Client: The target is a DNA glycosylase/AP lyase H2TH DNA-binding domain-containing protein from Actinomycetota, possibly just one domain of it: MDQARLAGVGNLIADEALWKAGLDPRRPASSLTTAETRRLHRHLRAVVSDLLERGGSHLGDLLAARVPGGRCPRDGEPLARDQVGGRTTWWCPRHQR

The starting design is a 63-residue minibinder: MSEEEKEERKELIEEIKEDLAELFEKNGEPFAKRVENLSPEERKEVLRNILKNILRAVMFFLQ

Co-folded model of the target and the binder:
Amino acid sequence: MDQARLAGVGNLIADEALWKAGLDPRRPASSLTTAETRRLHRHLRAVVSDLLERGGSHLGDLLAARVPGGRCPRDGEPLARDQVGGRTTWWCPRHQR
Amino acid sequence: MSEEEKEERKELIEEIKEDLAELFEKNGEPFAKRVENLSPEERKEVLRNILKNILRAVMFFLQ
């Protein structure tokens, strides 16, 4: 019960942060450059801080689009959905690379 | 990428883990009290699992 909701919250935060950072969730951490890693940190910290301070009601632009037929709010590309690391993951295949 | 750049990135990744852990340490329990009716021990486990899942999703061994 609570564990399933917890996994969902973590996935939402990760999807949002990677989307804001423009990073493909299928990339291994070992492939990130220093610049990409710093950018990921900045966005991830911002998303997490919003969650902890505001309960996640403002998690951002990707959350509402994570539905069947959903499109990237930045560029209109149909969102990809797949199992990544055993978790349902949503991303924009156009700008997340 | 040079060996020096690989090592710098590893250090940055650890910095991310530590920074997020600190955020949860400082702000996690007030958040957990607002979201769920949980015992103190359950709140700690919830927060630990959320952080773990975020890091797994972001830092992956997915390949």
């Amino acid at each position: 019960m609570d564990q399933a909701r917890l996994a969902g919250v973590g996935n939402l935060i990760a999807d949002e942060a990677l989307w804001k950072a423009g990073l493909d969730p299928r990339r291994p951490a070992s492939s990130l450059t220093t610049a990409e890693t710093r950018r990921l940190h900045r966005h991830l910290r911002a998303v997490v801080s919003d969650l902890l301070e505001r309960g996640g009601s403002h998690l951002g632009d990707l959350l509402a689009a994570r539905v069947p037929g959903g499109r990237c709010p930045r560029d209109g590309e149909p969102l990809a959905r797949d199992q990544v690391g055993g978790r349902t993951t949503w991303w924009c295949p156009r700008h997340q690379r | 990428m040079s060996e020096e750049e690989k090592e710098e990135r590893k250090e940055l990744i650890e910095e991310i883990k530590e920074d997020l852990a600190e955020l949860f340490e400082k702000n996690g329990e007030p958040f957990a009290k607002r979201v769920e009716n949980l015992s103190p021990e359950e709140r700690k486990e919830v927060l630990r699992n959320i952080l773990k899942n975020i890091l797994r999703a972001v830092m992956f061994f997915l390949q």

What does the site look like?

Consultant: It is mostly helical. Binder helix 1 runs along the target from T34 to L52, meeting polar R38, H41 and R45 as well as hydrophobic L44 and V48. Helix 2 covers target L6, G10, I13, A14 and L18, and the binder's tail lies by the target loop around P28. All structures and outcomes here are computed, and none has been checked by experiment.

Client: What happens in the first step, R34Y with E36H?

Consultant: The pair ranks worse than the start, which remains the parent, the design we build on. Late in helix 1, binder R34 hydrogen-bonds to the backbone of target L52, whereas tyrosine finds no lasting partner. Loop residue H36 gains contact with target M1. Losing the bond may be the cost, but the mutations are not separated.

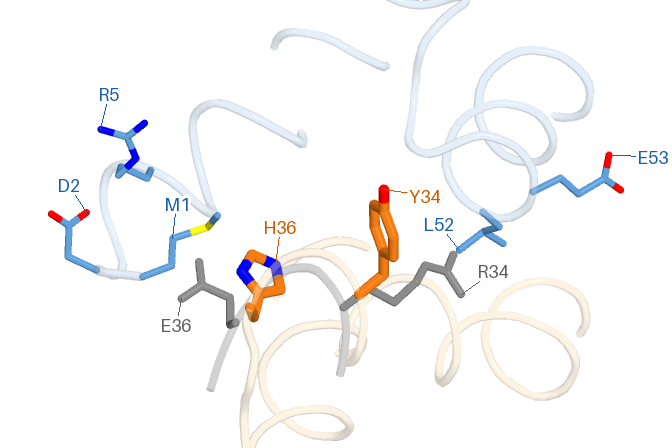
R34Y and E36H near target M1, R5 and L52, with old side chains gray, new ones orange and target residues blue. In every panel, a dashed line is a polar contact in that particular model; some don't hold up in repeat predictions, and the text doesn't count them.

Client: What about I13S with F60H?

Consultant: The ranking is about level, so neither is kept. Binder I13 only grazes target A29 and T37, so serine has little to lose. In the tail, H60 forms a backbone hydrogen bond with target A29, without evident net benefit.

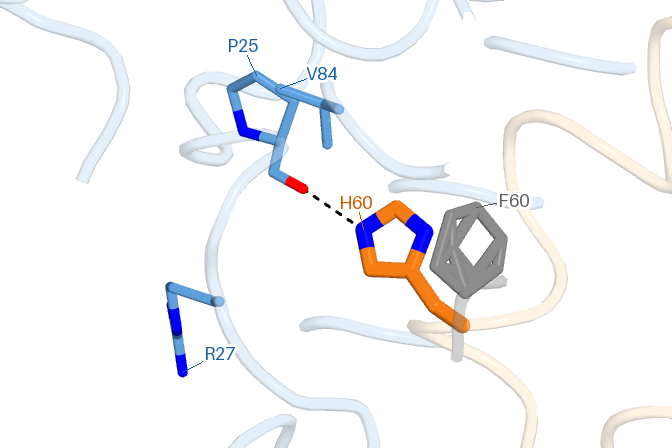
F60H beside target P25, R27 and V84.

Client: And N53T with F60P?

Consultant: Predicted affinity hardly moves, and the parent stays. On helix 2, T53 sits against target G10 and N11, where asparagine brushed A7 and G10. Proline at binder 60 replaces a ring that was only loosely engaged.

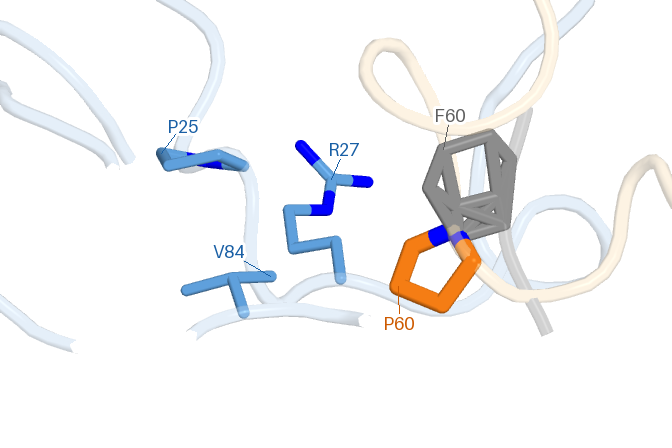
F60P beside target P25, R27 and V84.

Client: How does L23W fare?

Consultant: It underperforms badly in silico. Binder L23, on helix 1, rests against target R45, and with tryptophan the binder can no longer be placed reliably. The large indole probably does not fit between the helices.

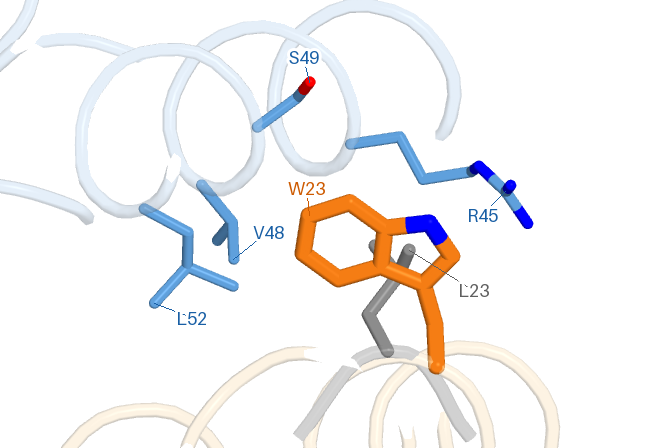
L23W with target R45, V48, S49 and L52.

Client: What does L20I do?

Consultant: It comes out ahead in the prediction and becomes the parent. This helix 1 position keeps target L44 and V48 and adds R45. Isoleucine is just as large but branches nearer the backbone, which may suit this surface, including the arginine's nonpolar stem. Elsewhere, binder L38 reaches target Q3, and binder I50 reaches target V9.

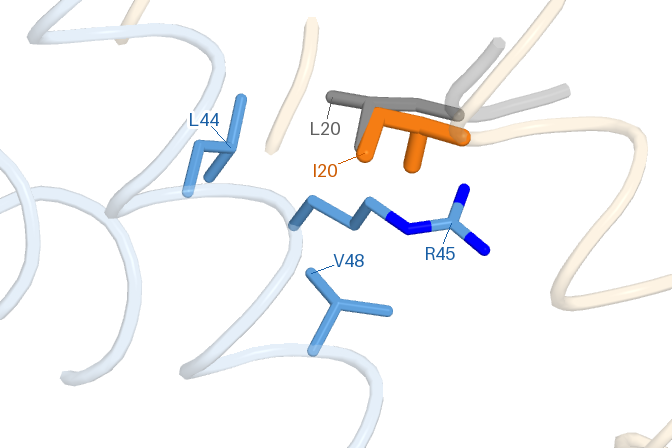
L20I with target L44, R45 and V48.

Client: And F31Q?

Consultant: Predicted affinity decreases sharply. On helix 1, the parent's F31 nestles among target M1, L6, L51 and L52, and the glutamine variant has no dependable placement. A polar amide is presumably a poor substitute for a ring in such oily surroundings.

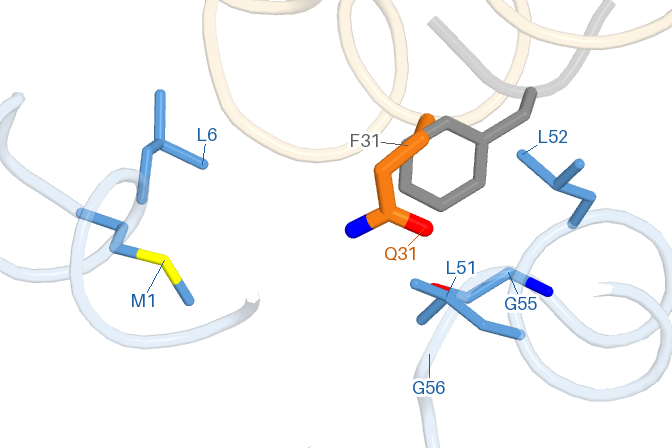
F31Q among target M1, L6, L51 and L52.

Client: What comes of R9K?

Consultant: It ranks about the same and is not kept. Early in helix 1, the arginine's contact with target S30 gives way to a lysine hydrogen bond with the backbone of target L32. Either long, positive side chain seems adequate.

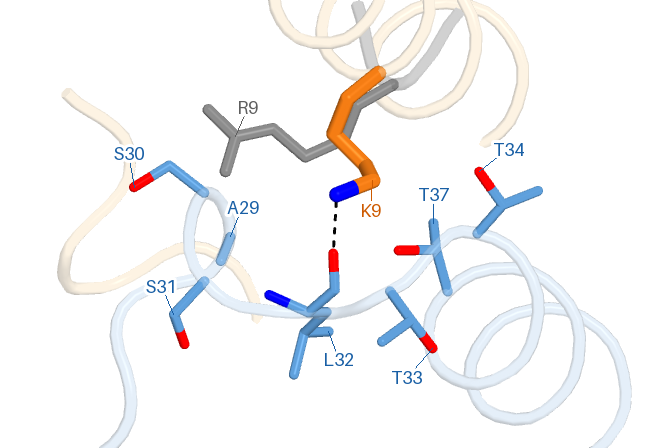
R9K near target S30, L32 and T37.

Client: And its neighbor, with E8Q?

Consultant: The prediction is essentially unchanged, so E8 stays. Glutamate leans on target T34, while glutamine only skims it. Neither that contact nor the charge appears decisive in this parent.

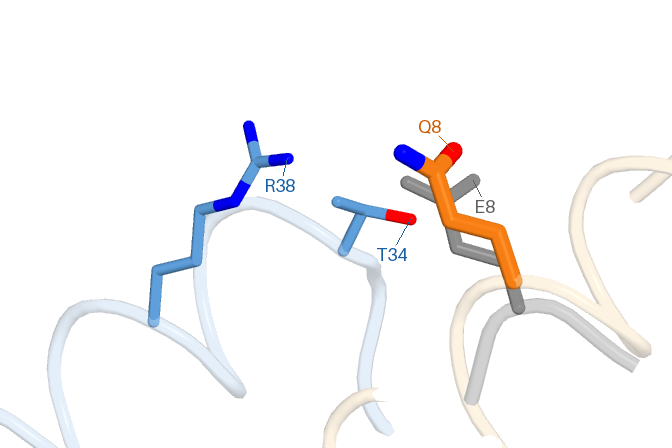
E8Q beside target T34 and R38.

Client: How about R34Y with V58F?

Consultant: Together they are computed to be highly unfavorable. Binder Y34 loses the bond to target L52, though it now meets target M1, L6, G55, G56 and L59. On helix 2, F58 trades target A14 for L40 while keeping L44. The ring may be too bulky for valine's place, but either mutation could be responsible, and the added contacts do not rescue the pair.

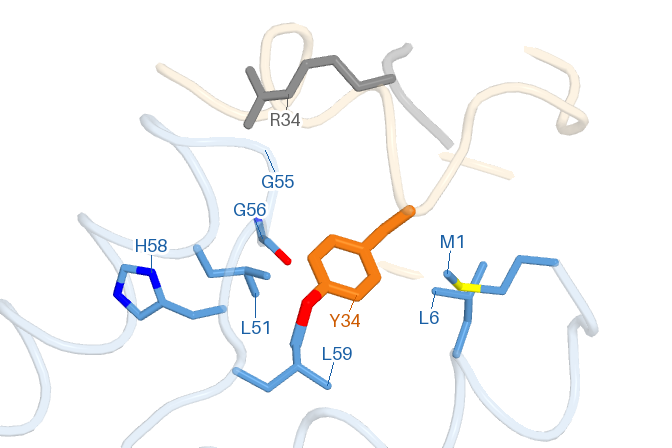
R34Y near target M1, L6, G55 and L59, with the old binder laid onto the new pose.

Client: What about F31Y with I50M?

Consultant: This step roughly ties with the parent and is set aside. Binder Y31 holds target L51 and L52 but lets go of M1 and L6, while M50 on helix 2 touches target L6 instead of V9. Given the glutamine result, an aromatic ring may be what counts at 31.

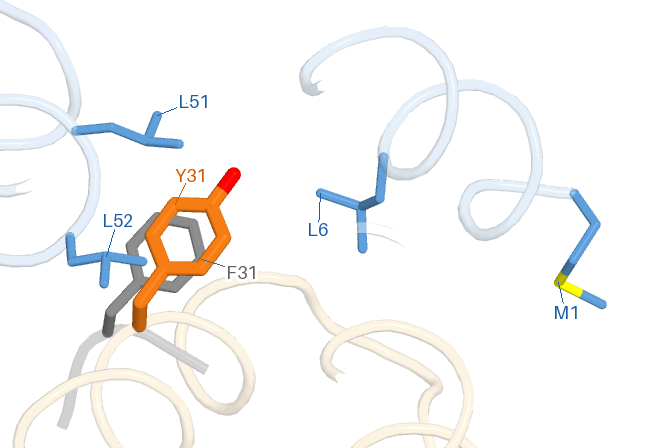
F31Y among target M1, L6, L51 and L52.

Client: And V46A with M59F?

Consultant: The pair outperforms the parent in silico, and both are carried forward. On helix 2, A46 still touches target L6. In the tail, M59 had no stable partner, whereas F59 lies against target A29 and L40. Binder E36 also engages target R5 and L6, hydrogen-bonding to the latter's backbone. The ring's new hydrophobic contact is a plausible cause, though the smaller alanine may contribute.

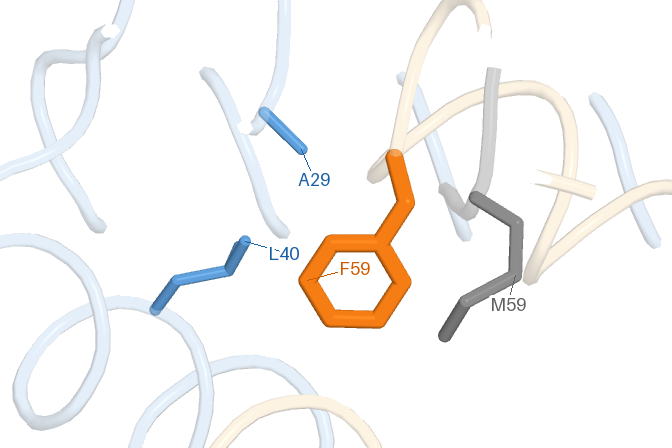
M59F with target A29 and L40.

Client: What happens with I20F and F61I?

Consultant: They come out far behind in the prediction. Binder F20 adds target H41 and V48 to L44 and R45, but I61 loses the tail's contact with target P28. The salt bridge from binder E8 to target R38 goes too, as does the bond from binder E36 to target L6. A ring at 20 might wedge the helices apart, although the tail change could matter as much.

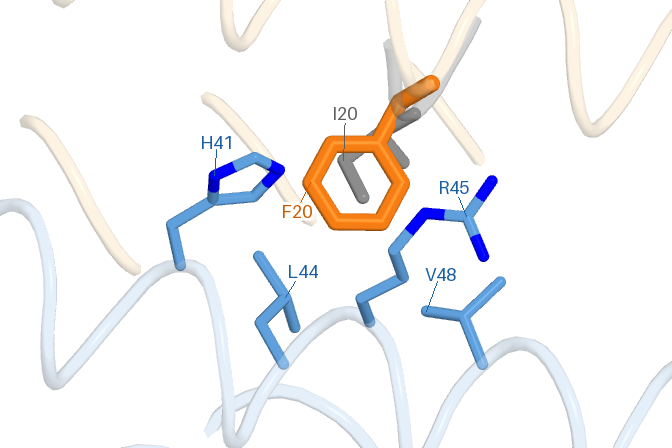
I20F with target H41, L44, R45 and V48.

Client: And I16T with F60P?

Consultant: Predicted affinity increases, making this the new parent. On helix 1, I16 touched target T37 and H41; threonine stays against H41 and adds a hydrogen bond to it. Binder P60 gives up the ring's contacts with target R26, V84 and G85 but retains the backbone bond to A29. A hydroxyl suits histidine, and F60P was earlier part of a neutral pair, which hints at T16. Still, proline may steady this parent's tail, so neither earns sole credit.

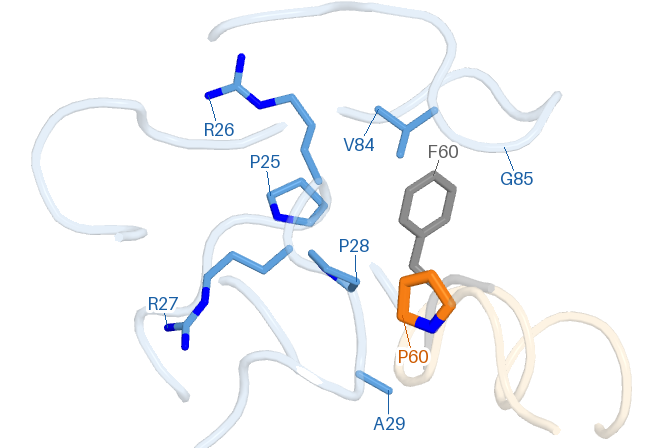
F60P near target R26, A29, V84 and G85.

Client: What does I50V do?

Consultant: It makes no clear difference to the ranking, and I50 stays. The shorter valine loosens contact with target L6 and V9, suggesting that a snug fit here is dispensable.

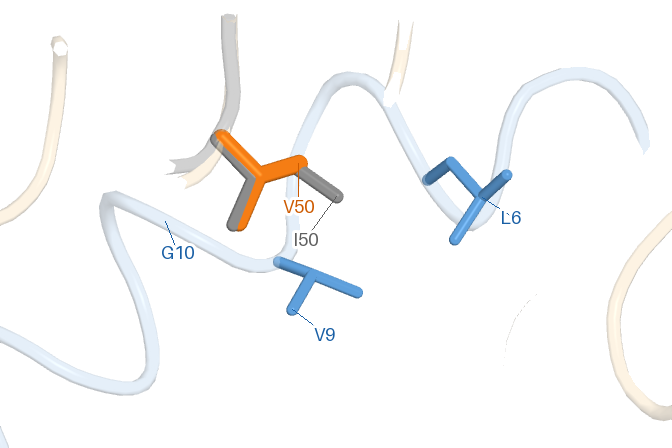
I50V with target L6, V9 and G10.

Client: How about R34K with V58M?

Consultant: That combination underperforms in silico. Binder K34 loses the bond to the backbone of target L52 despite keeping the charge. Binder M58 retains target A14, L18 and L40 and adds L44, but neighboring F59 slips off target L32. The missing bond, crowding at 58 or both could explain it.

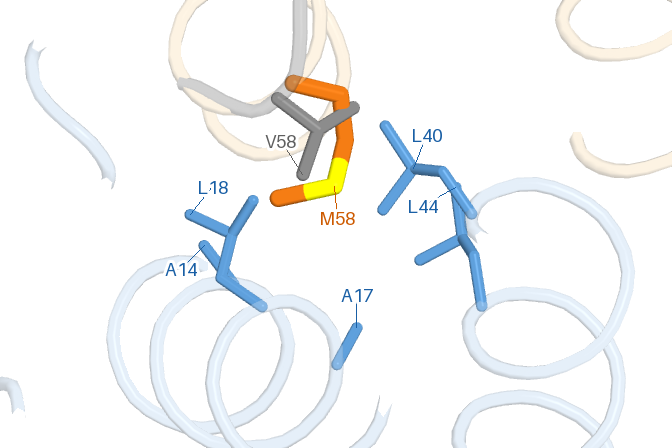
V58M among target A14, L18, L40 and L44.

Client: And M1S in the binder?

Consultant: It is computed to be roughly neutral and is not adopted. Serine drops methionine's contact with target T33, so the binder's first side chain seems to contribute little.

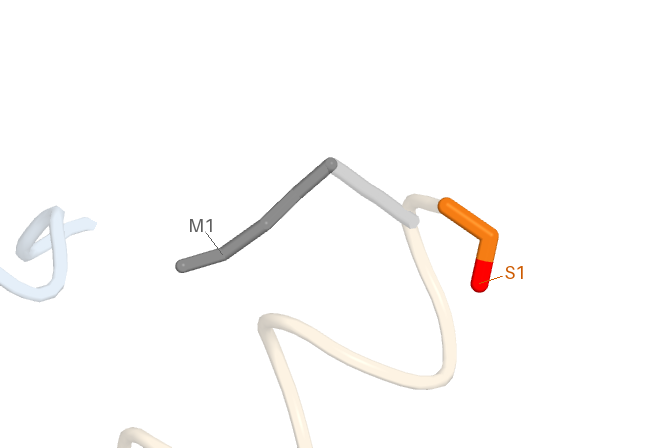
M1S, with the old binder laid onto the new pose and no target residue near enough to draw.

Client: What about I20L with L23P?

Consultant: The design ranks far worse. Binder L20 swaps target R45 for V48, and P23 keeps V48 but also loses R45. The bond from binder T16 to target H41 disappears. Reverting position 20 undoes an earlier gain, and proline, lacking a backbone amide hydrogen, probably distorts helix 1 as well.

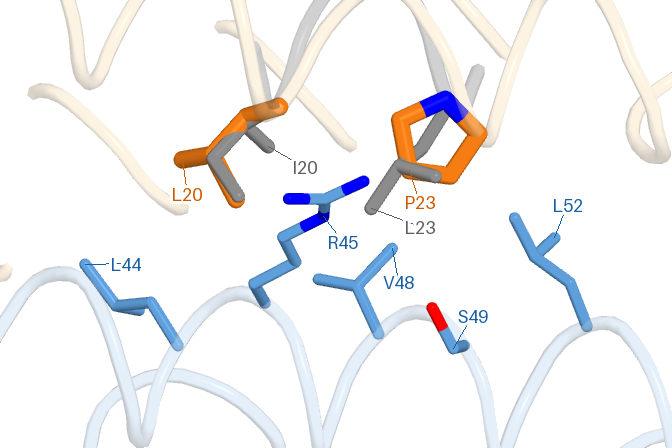
L23P and I20L with target L44, R45 and V48.

Client: How does V58Y fare?

Consultant: Predicted affinity decreases steeply. Valine fits against target A14, L18 and L40, while tyrosine keeps only L40, and several helix 1 contacts fall away. This lone mutation supports the idea that 58 needs a compact hydrophobic residue, consistent with the pairs containing phenylalanine or methionine.

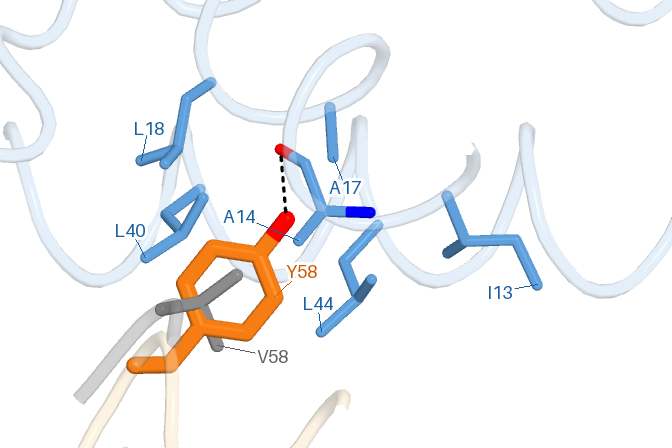
V58Y among target A14, L18, L40 and L44.

Client: And L12R with I50F?

Consultant: They come out far behind the parent in the prediction. Binder L12, on helix 1, lay against target T34, T37 and R38, and binder I50 against target L6 and V9. Neither replacement holds a contact, and the binder shifts position. Repulsion from target R38 or excess bulk at 50 is plausible, but this step cannot distinguish them.

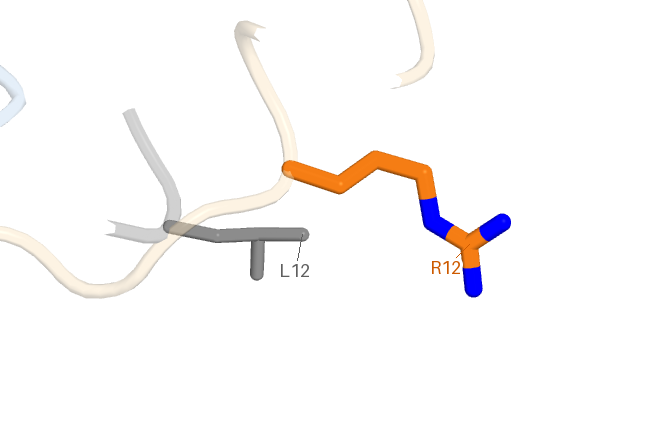
L12R, with the old binder laid onto the new pose and no target residue within drawing range.

Client: Which design is best overall?

Consultant: The one carrying I16T, L20I, V46A, M59F and F60P, which ranks far better than the start and has a confidently predicted interface: MSEEEKEERKELIEETKEDIAELFEKNGEPFAKRVENLSPEERKEALRNILKNILRAVFPFLQ

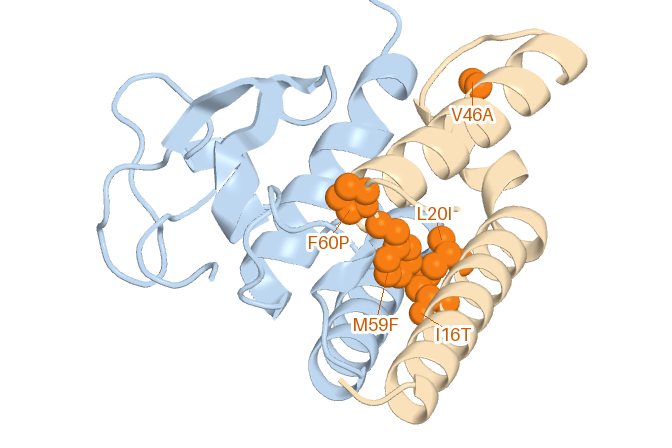
The final complex, with the target pale blue, the binder pale orange and side chains that differ from the start as orange spheres.

Client: So what does this target want from a binder?

Consultant: Along helix 1, the predictions favor medium-sized hydrophobic residues, I20 and L23, against target L44, R45 and V48, and an aromatic ring at 31 against target L51 and L52. Binder L12 covers target T34, T37 and R38. Polar contacts accompany these in the best design: binder T16 and D19 bond to target H41, D19 pairs with target R45, and binder R34 reaches the backbone of target L52. D19 is never varied, and 12, 16 and 34 change only in pairs, so their individual worth is less certain.

On helix 2, the favored design sets I54 against target G10, I13 and L44, and compact V58 against target A14, L18 and L40. In the tail, F59 covers target A29, L32 and L40, and the backbone of P60 bonds to target A29. Binder positions 1, 8, 9 and 50 tolerate the modest changes tried. The predictions argue against large rings at 23 and 58 and a polar amide at 31. More tentatively, they disfavor proline within helix 1, phenylalanine at 20 or 50, arginine at 12, and replacing R34 or F61.